# Fitting a nanobody to a helix of an archaeal NifU family protein

A tyrosine sits at the heart of this site, on a helical stretch where it and a neighbouring isoleucine offer a hydrophobic surface among polar and acidic side chains. The target is an archaeal SUF system NifU family Fe-S cluster assembly protein, possibly a single domain of it, and the binder is a 113-residue nanobody. All structures and effects on binding described here are computed, not measured.

Target sequence: MNQETHPSLVNPLILKNQIGEDLSETEEIYKENIIDHYKHPHNKGEIEHTTSHRELNTSCGDELTIYLNINNNIIENISFTGHGCAISQASVSMLTDKLKGMSVEQAQQISQEDILNLLGIPISYVRMKCALLSLKTVQGALC

Starting nanobody: DVQLVESGGGLVQPGGSLRLSCAASESIFGPFLMAWYRQGPGEQRELVAVILSERLMRYADSVKGRFTISRDNAKNMVYLLMSNLRPEDTAVYYCNRLGGGPWGQGTQVTVSS

This is the structural model for those sequences.
């Protein structure tokens, strides 16, 4: 067996469908999307905000701060700052896109599965805290 | 739930052009990777195009250079501009997020030889 084989970054939810014959093409595209969000993050920077919240992932040192501008129970704008690995940075970049315009109630219903679906690739057990730091930070900001 | 409605299909001559539209429900957001698929008679549904960002798209080799995917996030719309159409492009065209989900009715494109 090849000792240099890396873990697959395949999302099982995406693979289970009538488009199964496109699995490696689909996986590569989601991986490219993560890299693009890491290199060109959406919504990065501090904005005028009604609330903010910071989380630190002590396992890898990743740090995120979420800034929310909430008006009439609607997230009118959202941004983040911080540092981290490609997965945590891409995750928050994607999540902030998803949350813009959402009601606070809807935002509070976002699940761990929703984050994994945005990433579109399987996340290793050891990388799971990095992937979910975005959600934890948003949940803290909405408390 | 996001609801997707495809439109803009029709009968067209070889070499012609069509612009397909995909309307998403009033979901306020979704950083979903949006894609066009197609399914010809007796064939499996295949990926045609994906839009990752305004500057990053992927296309099936069979349509590269002839098809252009785009999106308008303010209108919750995704488009497929098809140029230089060929009889083998005849199919029902579907939009969805990359990886699939509930499928709409699609829109029929027929390129008569």
């Amino acid at each position: 067996m090849n000792q240099e084989t890396h873990p697959s970054l395949v999302n099982p939810l995406i693979l289970k469908n009538q488009i199964g014959e496109d699995l490696s093409e689909t996986e590569e595209i989601y991986k490219e999307n993560i890299i693009d969000h890491y290199k060109h993050p959406h919504n990065k920077g501090e904005i005028e905000h009604t609330t903010s919240h910071r989380e630190l992932n002590t396992s890898c040192g990743d740090e995120l701060t979420i800034y929310l501008n909430i008006n009439n129970n609607i997230i009118e704008n959202i941004s983040f700052t911080g540092h981290g690995c490609a997965i945590s940075q891409a995750s928050v970049s994607m999540l902030t896109d998803k949350l813009k315009g959402m009601s606070v109630e809807q935002a509070q219903q976002i699940s761990q599965e929703d984050i994994l679906n945005l990433l579109g690739i399987p996340i290793s057990y050891v990388r799971m805290k990095c992937a979910l730091l975005s959600l934890k930070t948003v949940q803290g900001a909405l408390c | 739930d996001v609801q997707l409605v495809e439109s803009g299909g029709g009968l067209v001559q070889p070499g012609g052009s069509l612009r397909l539209s995909c309307a998403a429900s009033e979901s306020i957001f979704g950083p979903f990777l949006m894609a066009w698929y197609r399914q010809g008679p007796g064939e499996q549904r295949e990926l045609v195009a994906v839009i990752l960002s305004e500057r990053l798209m992927r296309y099936a080799d069979s349509v590269k250079g002839r098809f252009t995917i785009s999106r308008d996030n303010a209108k919750n719309m995704v488009y497929l501009l098809m140029s230089n159409l060929r009889p083998e492009d005849t199919a029902v065209y579907y939009c969805n997020r990359l990886g699939g989900g509930p499928w709409g009715q699609g829109t029929q494109v027929t390129v008569s030889s």

Residues are numbered sequentially along each chain, without an antibody numbering scheme. In the starting model, the binder's CDR3 sets Leu98 against that tyrosine, Tyr30, while CDR1 reaches from it across to target Met94, Asp97, Lys98 and Leu118. CDR2 follows the target helix from Ile29 to Asp36. Each mutant is compared with the baseline, meaning the best design so far.

## 1. L98Y

The first swap puts tyrosine in place of CDR3 Leu98, which lies against target Thr26, Ile29 and Tyr30 and makes a backbone hydrogen bond to Tyr30. The mutant ranks worse. Tyrosine keeps those contacts, but the binder moves, and its Ser53 gains a hydrogen bond to target Asp36. The ring probably fits this spot less comfortably than leucine.

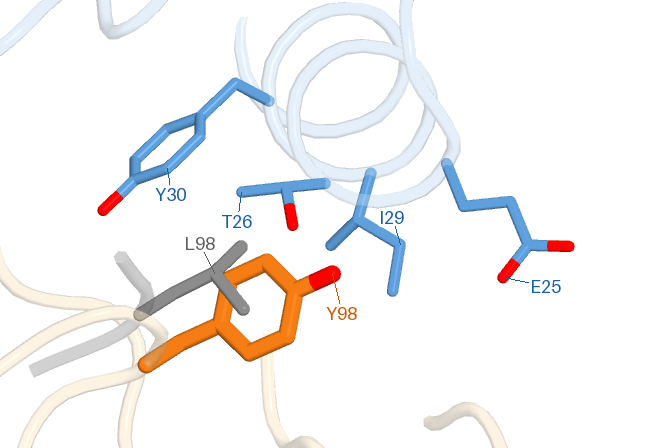
L98Y beside target Thr26, Ile29 and Tyr30, with the old side chain gray, the new one orange and the target's residues blue. In every panel, a dashed line is a polar contact in that particular model; a bond that most other predictions lack is treated as absent in the text.

## 2. F29I

Binder Phe29, in CDR1, has no persistent contact with the target and here becomes isoleucine. The ranking is about the same, so phenylalanine stays. Although the binder repositions, the new side chain finds no steady partner either, which may be why the swap matters so little.

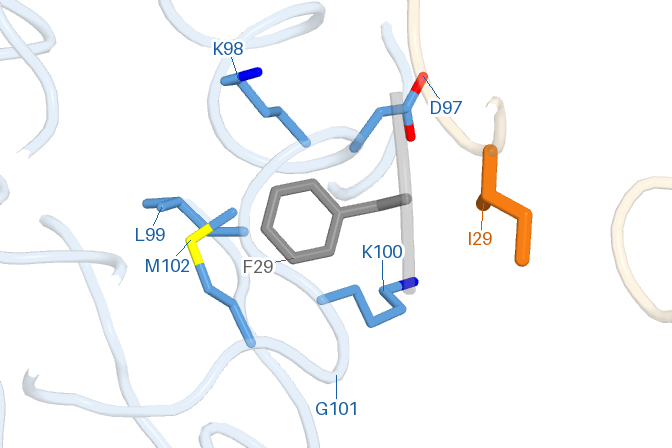
F29I, with the target stretch from Asp97 to Met102.

## 3. R58Y

Tyrosine replaces CDR2 Arg58, which forms a salt bridge with target Glu32. This mutant ranks level with the baseline and is not kept. In an adjusted pose, the tyrosine hydrogen bonds to target Glu25 and leans on Ile29, plausibly making up for the lost charge pair.

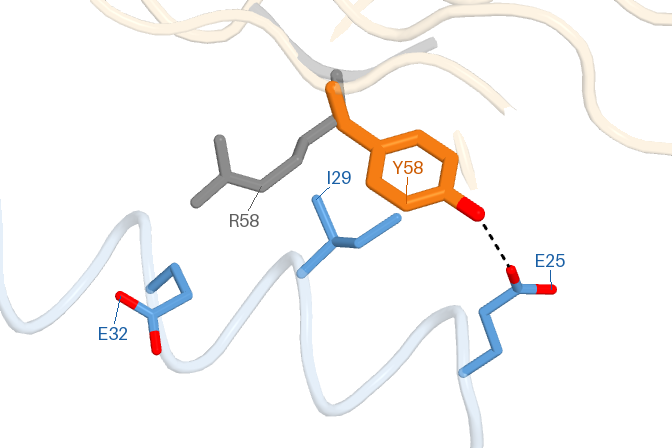
R58Y among target Glu25, Ile29 and Glu32.

## 4. G99L

CDR3 Gly99, which only grazes target Asn17 and Thr26, becomes leucine. The result ranks worse, even though the leucine reaches target Tyr30. A bulky side chain may crowd the loop or restrict its shape, at a cost that the added contact does not repay.

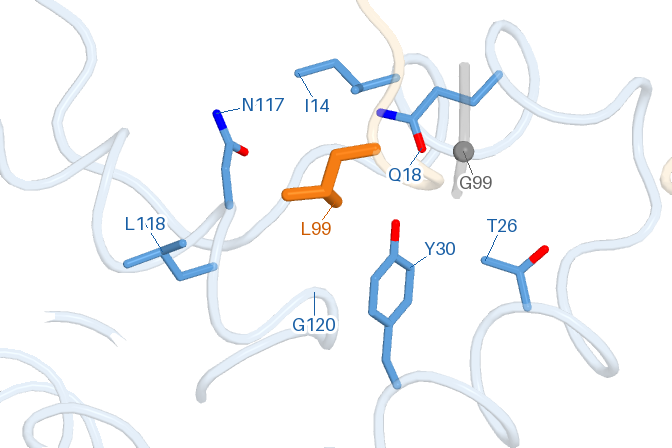
G99L, with target residues including Thr26, Tyr30 and Leu118.

## 5. F29D

This swap puts a negatively charged aspartate at binder Phe29, which has no lasting hold on the target. It ranks about even with the baseline, which stands. The pose changes, but aspartate also stays out of steady contact, suggesting that the interface is largely indifferent to a negative charge here.

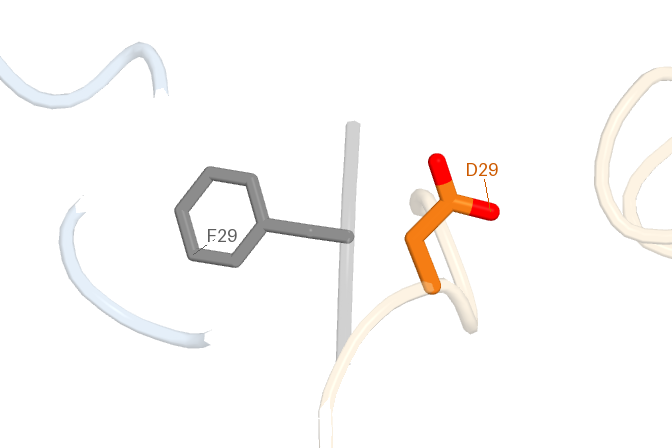
F29D, with the old binder laid onto the new pose and no target residue near enough to draw.

## 6. G99A

Alanine adds just a methyl group to binder Gly99, which brushes target Asn17 and Thr26. The ranking hardly moves, and glycine is retained. The binder resettles with the alanine lightly touching Thr26. Taken with the leucine mutant, this suggests room for a small residue but little for a large one.

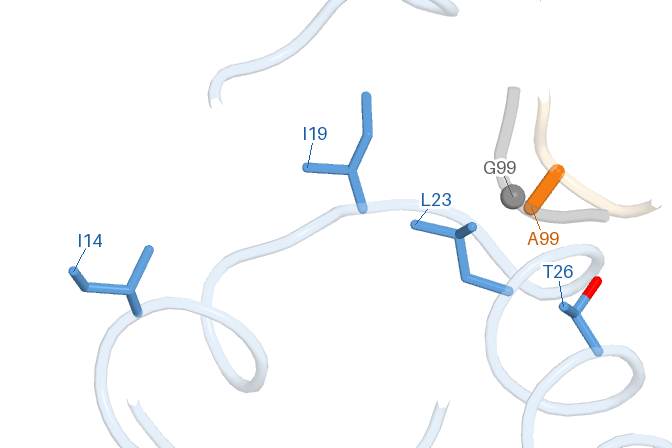
G99A near target Ile14, Ile19, Leu23 and Thr26.

## 7. L52M

CDR2 Leu52 rests on target Ile29, Glu32 and Asn33, and is exchanged for methionine. The mutant ranks much like the baseline and is set aside. With the binder displaced, methionine keeps Ile29 and Asn33 but lets go of Glu32. A flexible hydrophobic chain of similar size seems an adequate substitute.

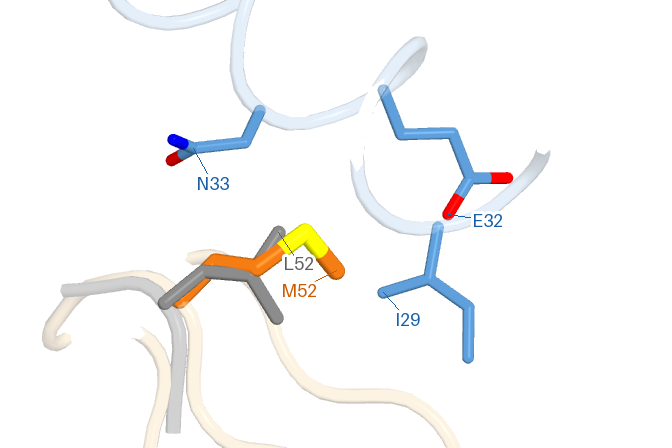
L52M against target Ile29, Glu32 and Asn33.

## 8. L98M

Methionine now goes in for binder Leu98, the residue covering target Thr26, Ile29 and Tyr30. There is no real change in rank, so leucine remains. The pose adjusts, while the same packing partners and the backbone hydrogen bond to Tyr30 persist. An unbranched chain can probably adapt to the space that leucine fills.

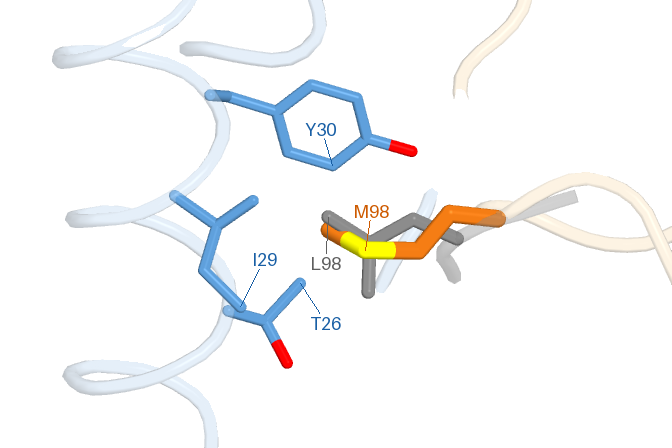
L98M with target Thr26, Ile29 and Tyr30.

## 9. L98I

Binder Leu98 becomes its isomer, isoleucine, changing the shape presented to target Thr26, Ile29 and Tyr30. This one ranks far worse. The contacts do not explain it: those of position 98 survive, hydrogen bond included, and binder Leu33 picks up target Ile29 as the nanobody moves. Isoleucine branches next to the backbone, which may strain the loop or spoil the close fit.

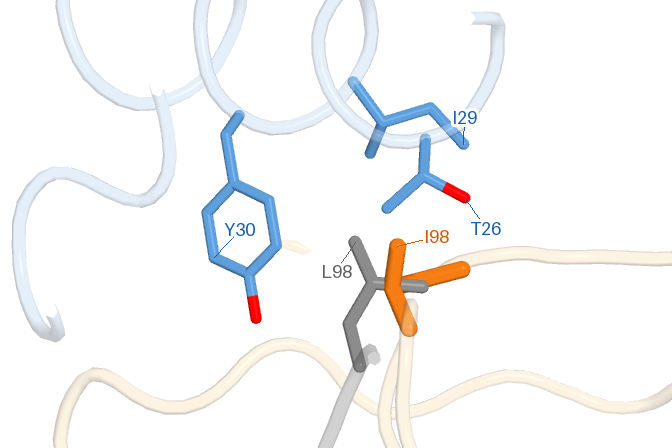
L98I facing target Thr26, Ile29 and Tyr30.

## 10. V50I

CDR2 Val50, which touches target Ile29, grows by one carbon to isoleucine. The mutant ranks far worse than the baseline. That contact remains, but in the altered pose binder Leu33 also meets target Ile29, and binder Leu52 loses target Glu32. Valine may already fill the available space, so that extra bulk pushes the binder out of position.

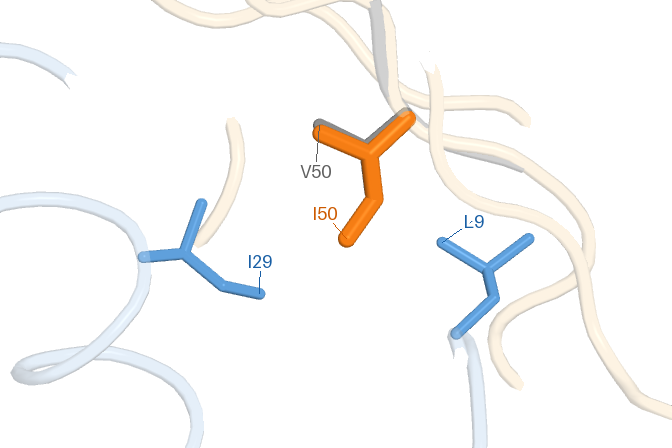
V50I with target Leu9 and Ile29, the old binder laid onto the new pose.

## 11. L98D

Aspartate brings a charge to binder position 98, where leucine meets target Thr26, Ile29 and Tyr30. It ranks far worse. The aspartate touches and hydrogen bonds to Tyr30 but gives up Thr26 and Ile29.

The interface rearranges around it. Binder Leu33 leaves target Asn33 for Thr26 and a backbone hydrogen bond to Tyr30, binder Leu52 trades target Glu32 for Tyr30, and binder Pro31 loses target Lys98. The likely costs are lost hydrophobic packing and a carboxylate partly stripped of water.

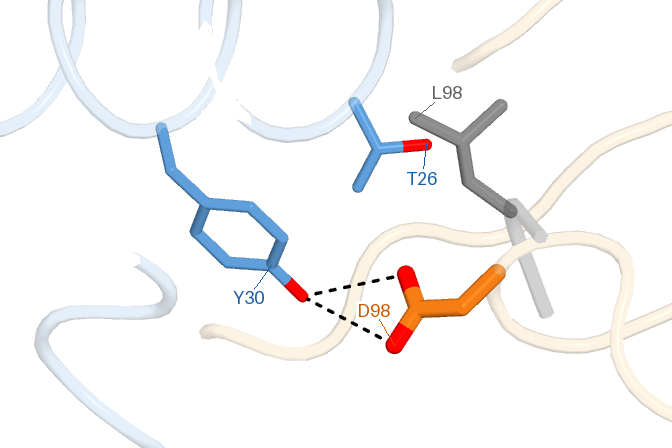
L98D with target Thr26 and Tyr30, the old binder superimposed on the new pose.

## 12. L52A

Trimming binder Leu52 to alanine removes most of the side chain that meets target Ile29, Glu32 and Asn33. The ranking is essentially unchanged, and the baseline holds. Alanine only skims Asn33, but its neighbours adjust: binder Leu33 and Arg58 reach target Ile29, and binder Leu56 moves from target Asp36 to Asn33. They may be compensating for the missing leucine.

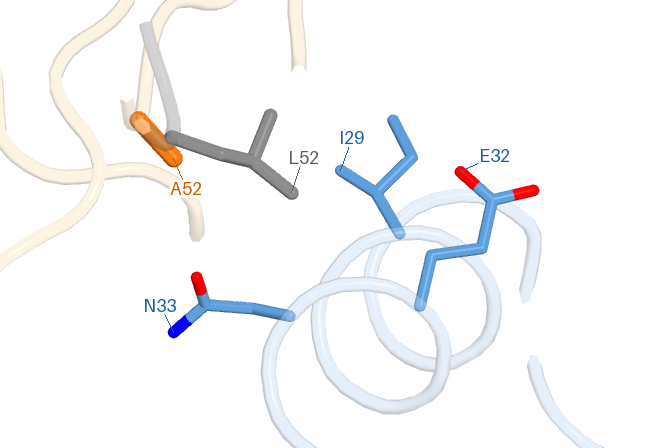
L52A beside target Ile29, Glu32 and Asn33.

## 13. L33R

CDR1 Leu33 sits against target Tyr30 and Asn33, and the swap makes it arginine. The mutant ranks far worse. The binder cannot be placed reliably, so there are no new contacts to interpret. A long, charged side chain is presumably hard to accommodate in this part of the interface.

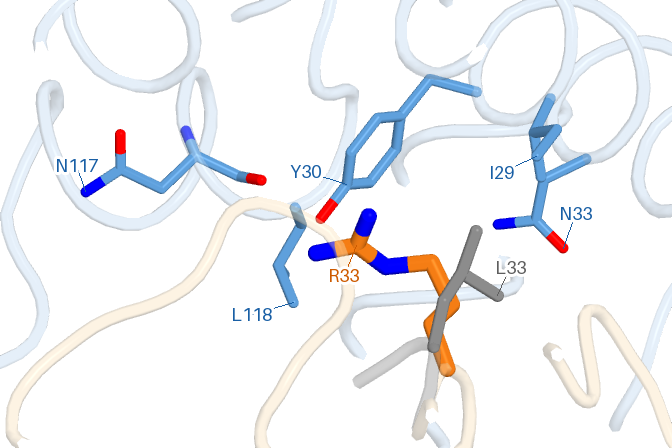
L33R laid onto the earlier design's pose, with target residues including Ile29, Tyr30 and Asn33.

## 14. L33P

Proline takes the place of the same binder Leu33, next to target Tyr30 and Asn33. This mutant ranks better and becomes the baseline. The binder settles differently, yet proline has the same partners, so the contacts alone do not account for the gain. Its compact ring may fit more neatly, or its restricted backbone may hold CDR1 in a suitable shape.

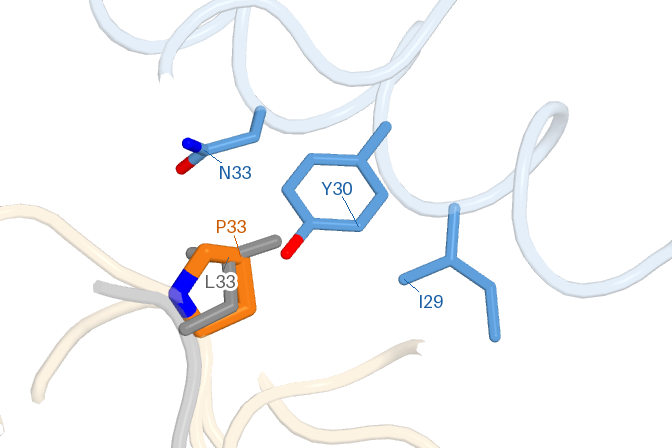
L33P next to target Ile29, Tyr30 and Asn33.

## 15. L52F

With Pro33 in place, phenylalanine replaces binder Leu52, which still contacts target Ile29, Glu32 and Asn33. The result ranks far worse. The ring keeps Ile29 and Asn33 and loses Glu32, but methionine and alanine lose that contact without penalty on the earlier baseline. Rigid aromatic bulk is therefore the likelier problem.

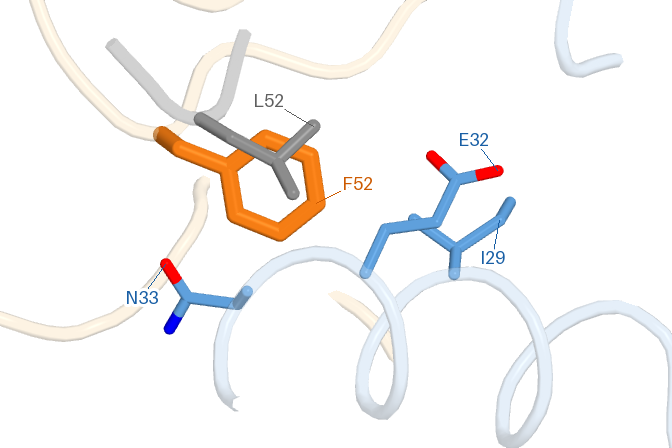
L52F alongside target Ile29, Glu32 and Asn33.

## 16. P31V

In the current baseline, CDR1 Pro31 touches target Met94, Lys98 and Leu118, and here it becomes valine. The mutant ranks better, and the swap is carried forward with Pro33. Valine retains only target Lys98, while binder Leu52 slips off target Glu32, so the contacts offer no explanation. Perhaps a loop with proline at position 33 benefits from more backbone freedom at 31.

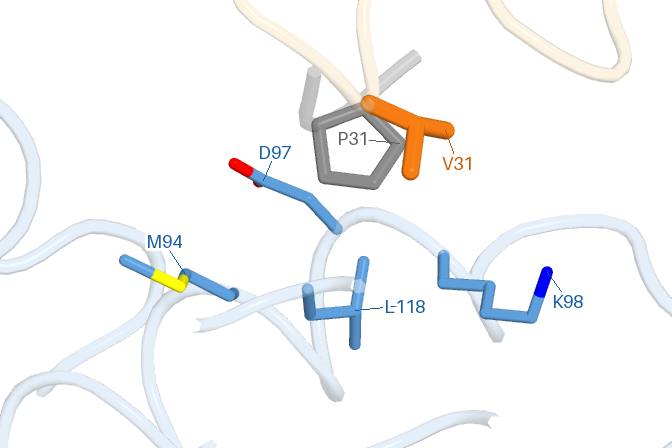
P31V with target Met94, Asp97, Lys98 and Leu118.

## 17. P33F

Binder Pro33, lying against target Tyr30 and Asn33, is changed to phenylalanine. This ranks far worse, so proline stays. As with arginine, the prediction yields no trustworthy arrangement of the complex. That both a charged and an aromatic residue fare badly points to a size limit, although losing proline's backbone constraint may contribute.

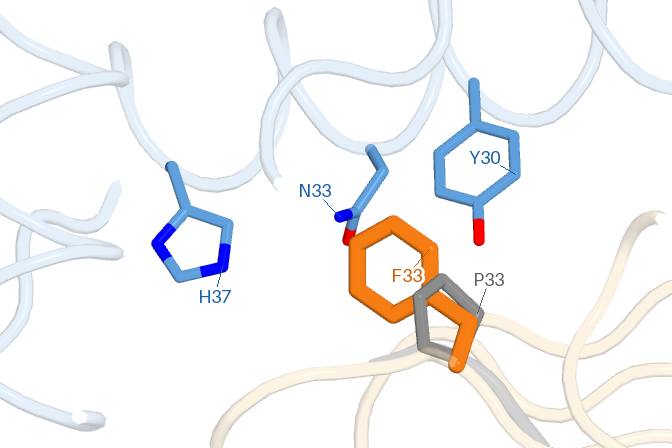
P33F laid onto the earlier design's pose, near target Tyr30, Asn33 and His37.

## 18. F29V

Valine replaces binder Phe29, still without a steady target partner, in a CDR1 that now carries Val31 and Pro33. The mutant ranks better and is kept. Valine makes no persistent contact either, though binder Leu52 regains target Glu32. The effect is presumably indirect, through the shape of the loop. Isoleucine and aspartate are neutral in the original CDR1, so the gain could reflect valine itself or its new surroundings.

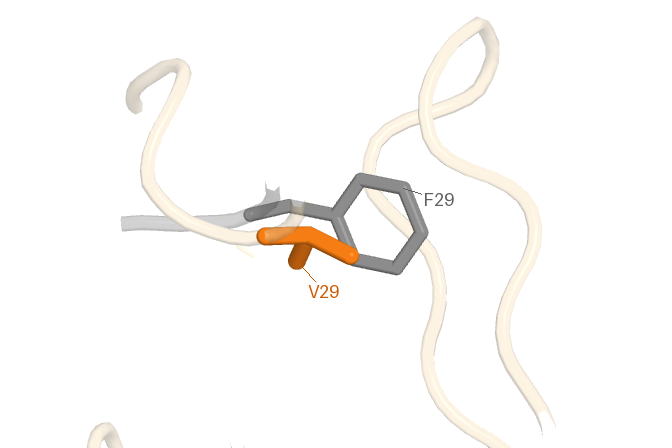
F29V, with no target residue close enough to be shown.

## What this target wants from a binder

The best design combines L33P, P31V and F29V, all in CDR1. It ranks far better than the starting nanobody, and its interface is predicted with confidence.

Final nanobody: DVQLVESGGGLVQPGGSLRLSCAASESIVGVFPMAWYRQGPGEQRELVAVILSERLMRYADSVKGRFTISRDNAKNMVYLLMSNLRPEDTAVYYCNRLGGGPWGQGTQVTVSS

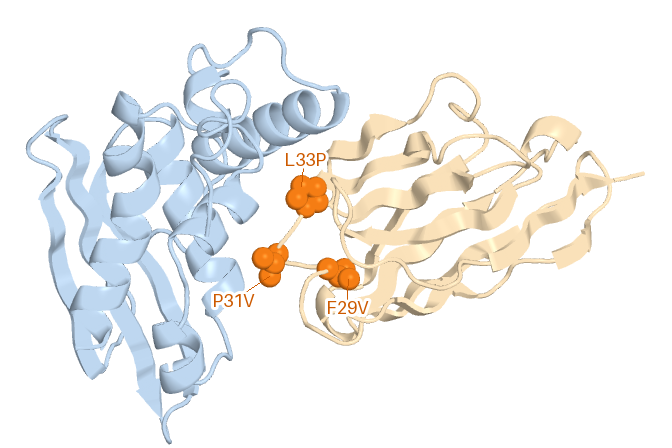
The whole final complex, with the target pale blue, the binder pale orange and the side chains that differ from the start as orange spheres.

The predictions favor closely fitted, nonpolar side chains over target Thr26, Ile29, Tyr30 and Asn33. At binder position 98 that means leucine or methionine, along with the backbone hydrogen bond to Tyr30. Proline does best of the residues tried at 33, and valine is preferred to isoleucine at 50. Position 52 is more forgiving, accepting leucine, methionine or alanine, while 99 suits glycine or alanine.

Around this core, the final model meets the target's acidic residues with arginines. Binder Arg58 pairs with target Glu32, though tyrosine serves about as well through other contacts. Binder Arg55 forms a salt bridge with target Asp36 and lies against His40, and binder Leu56 also touches Asp36. In CDR1, Phe32 meets target Leu118 and Val31 meets target Lys98. Binder positions 32, 55 and 56 are never varied, so their importance is untested. Valines at binder positions 29 and 31 are favored alongside Pro33, possibly for the loop shape they allow.

The predictions argue against extra bulk or charge in the binder's core: arginine or phenylalanine at 33, isoleucine at 50, phenylalanine at 52, tyrosine or aspartate at 98, and leucine at 99. Even moving a branch point, as isoleucine does at 98, carries a large predicted cost. On this helix, the shape of a side chain appears to be a better guide than how many residues it touches.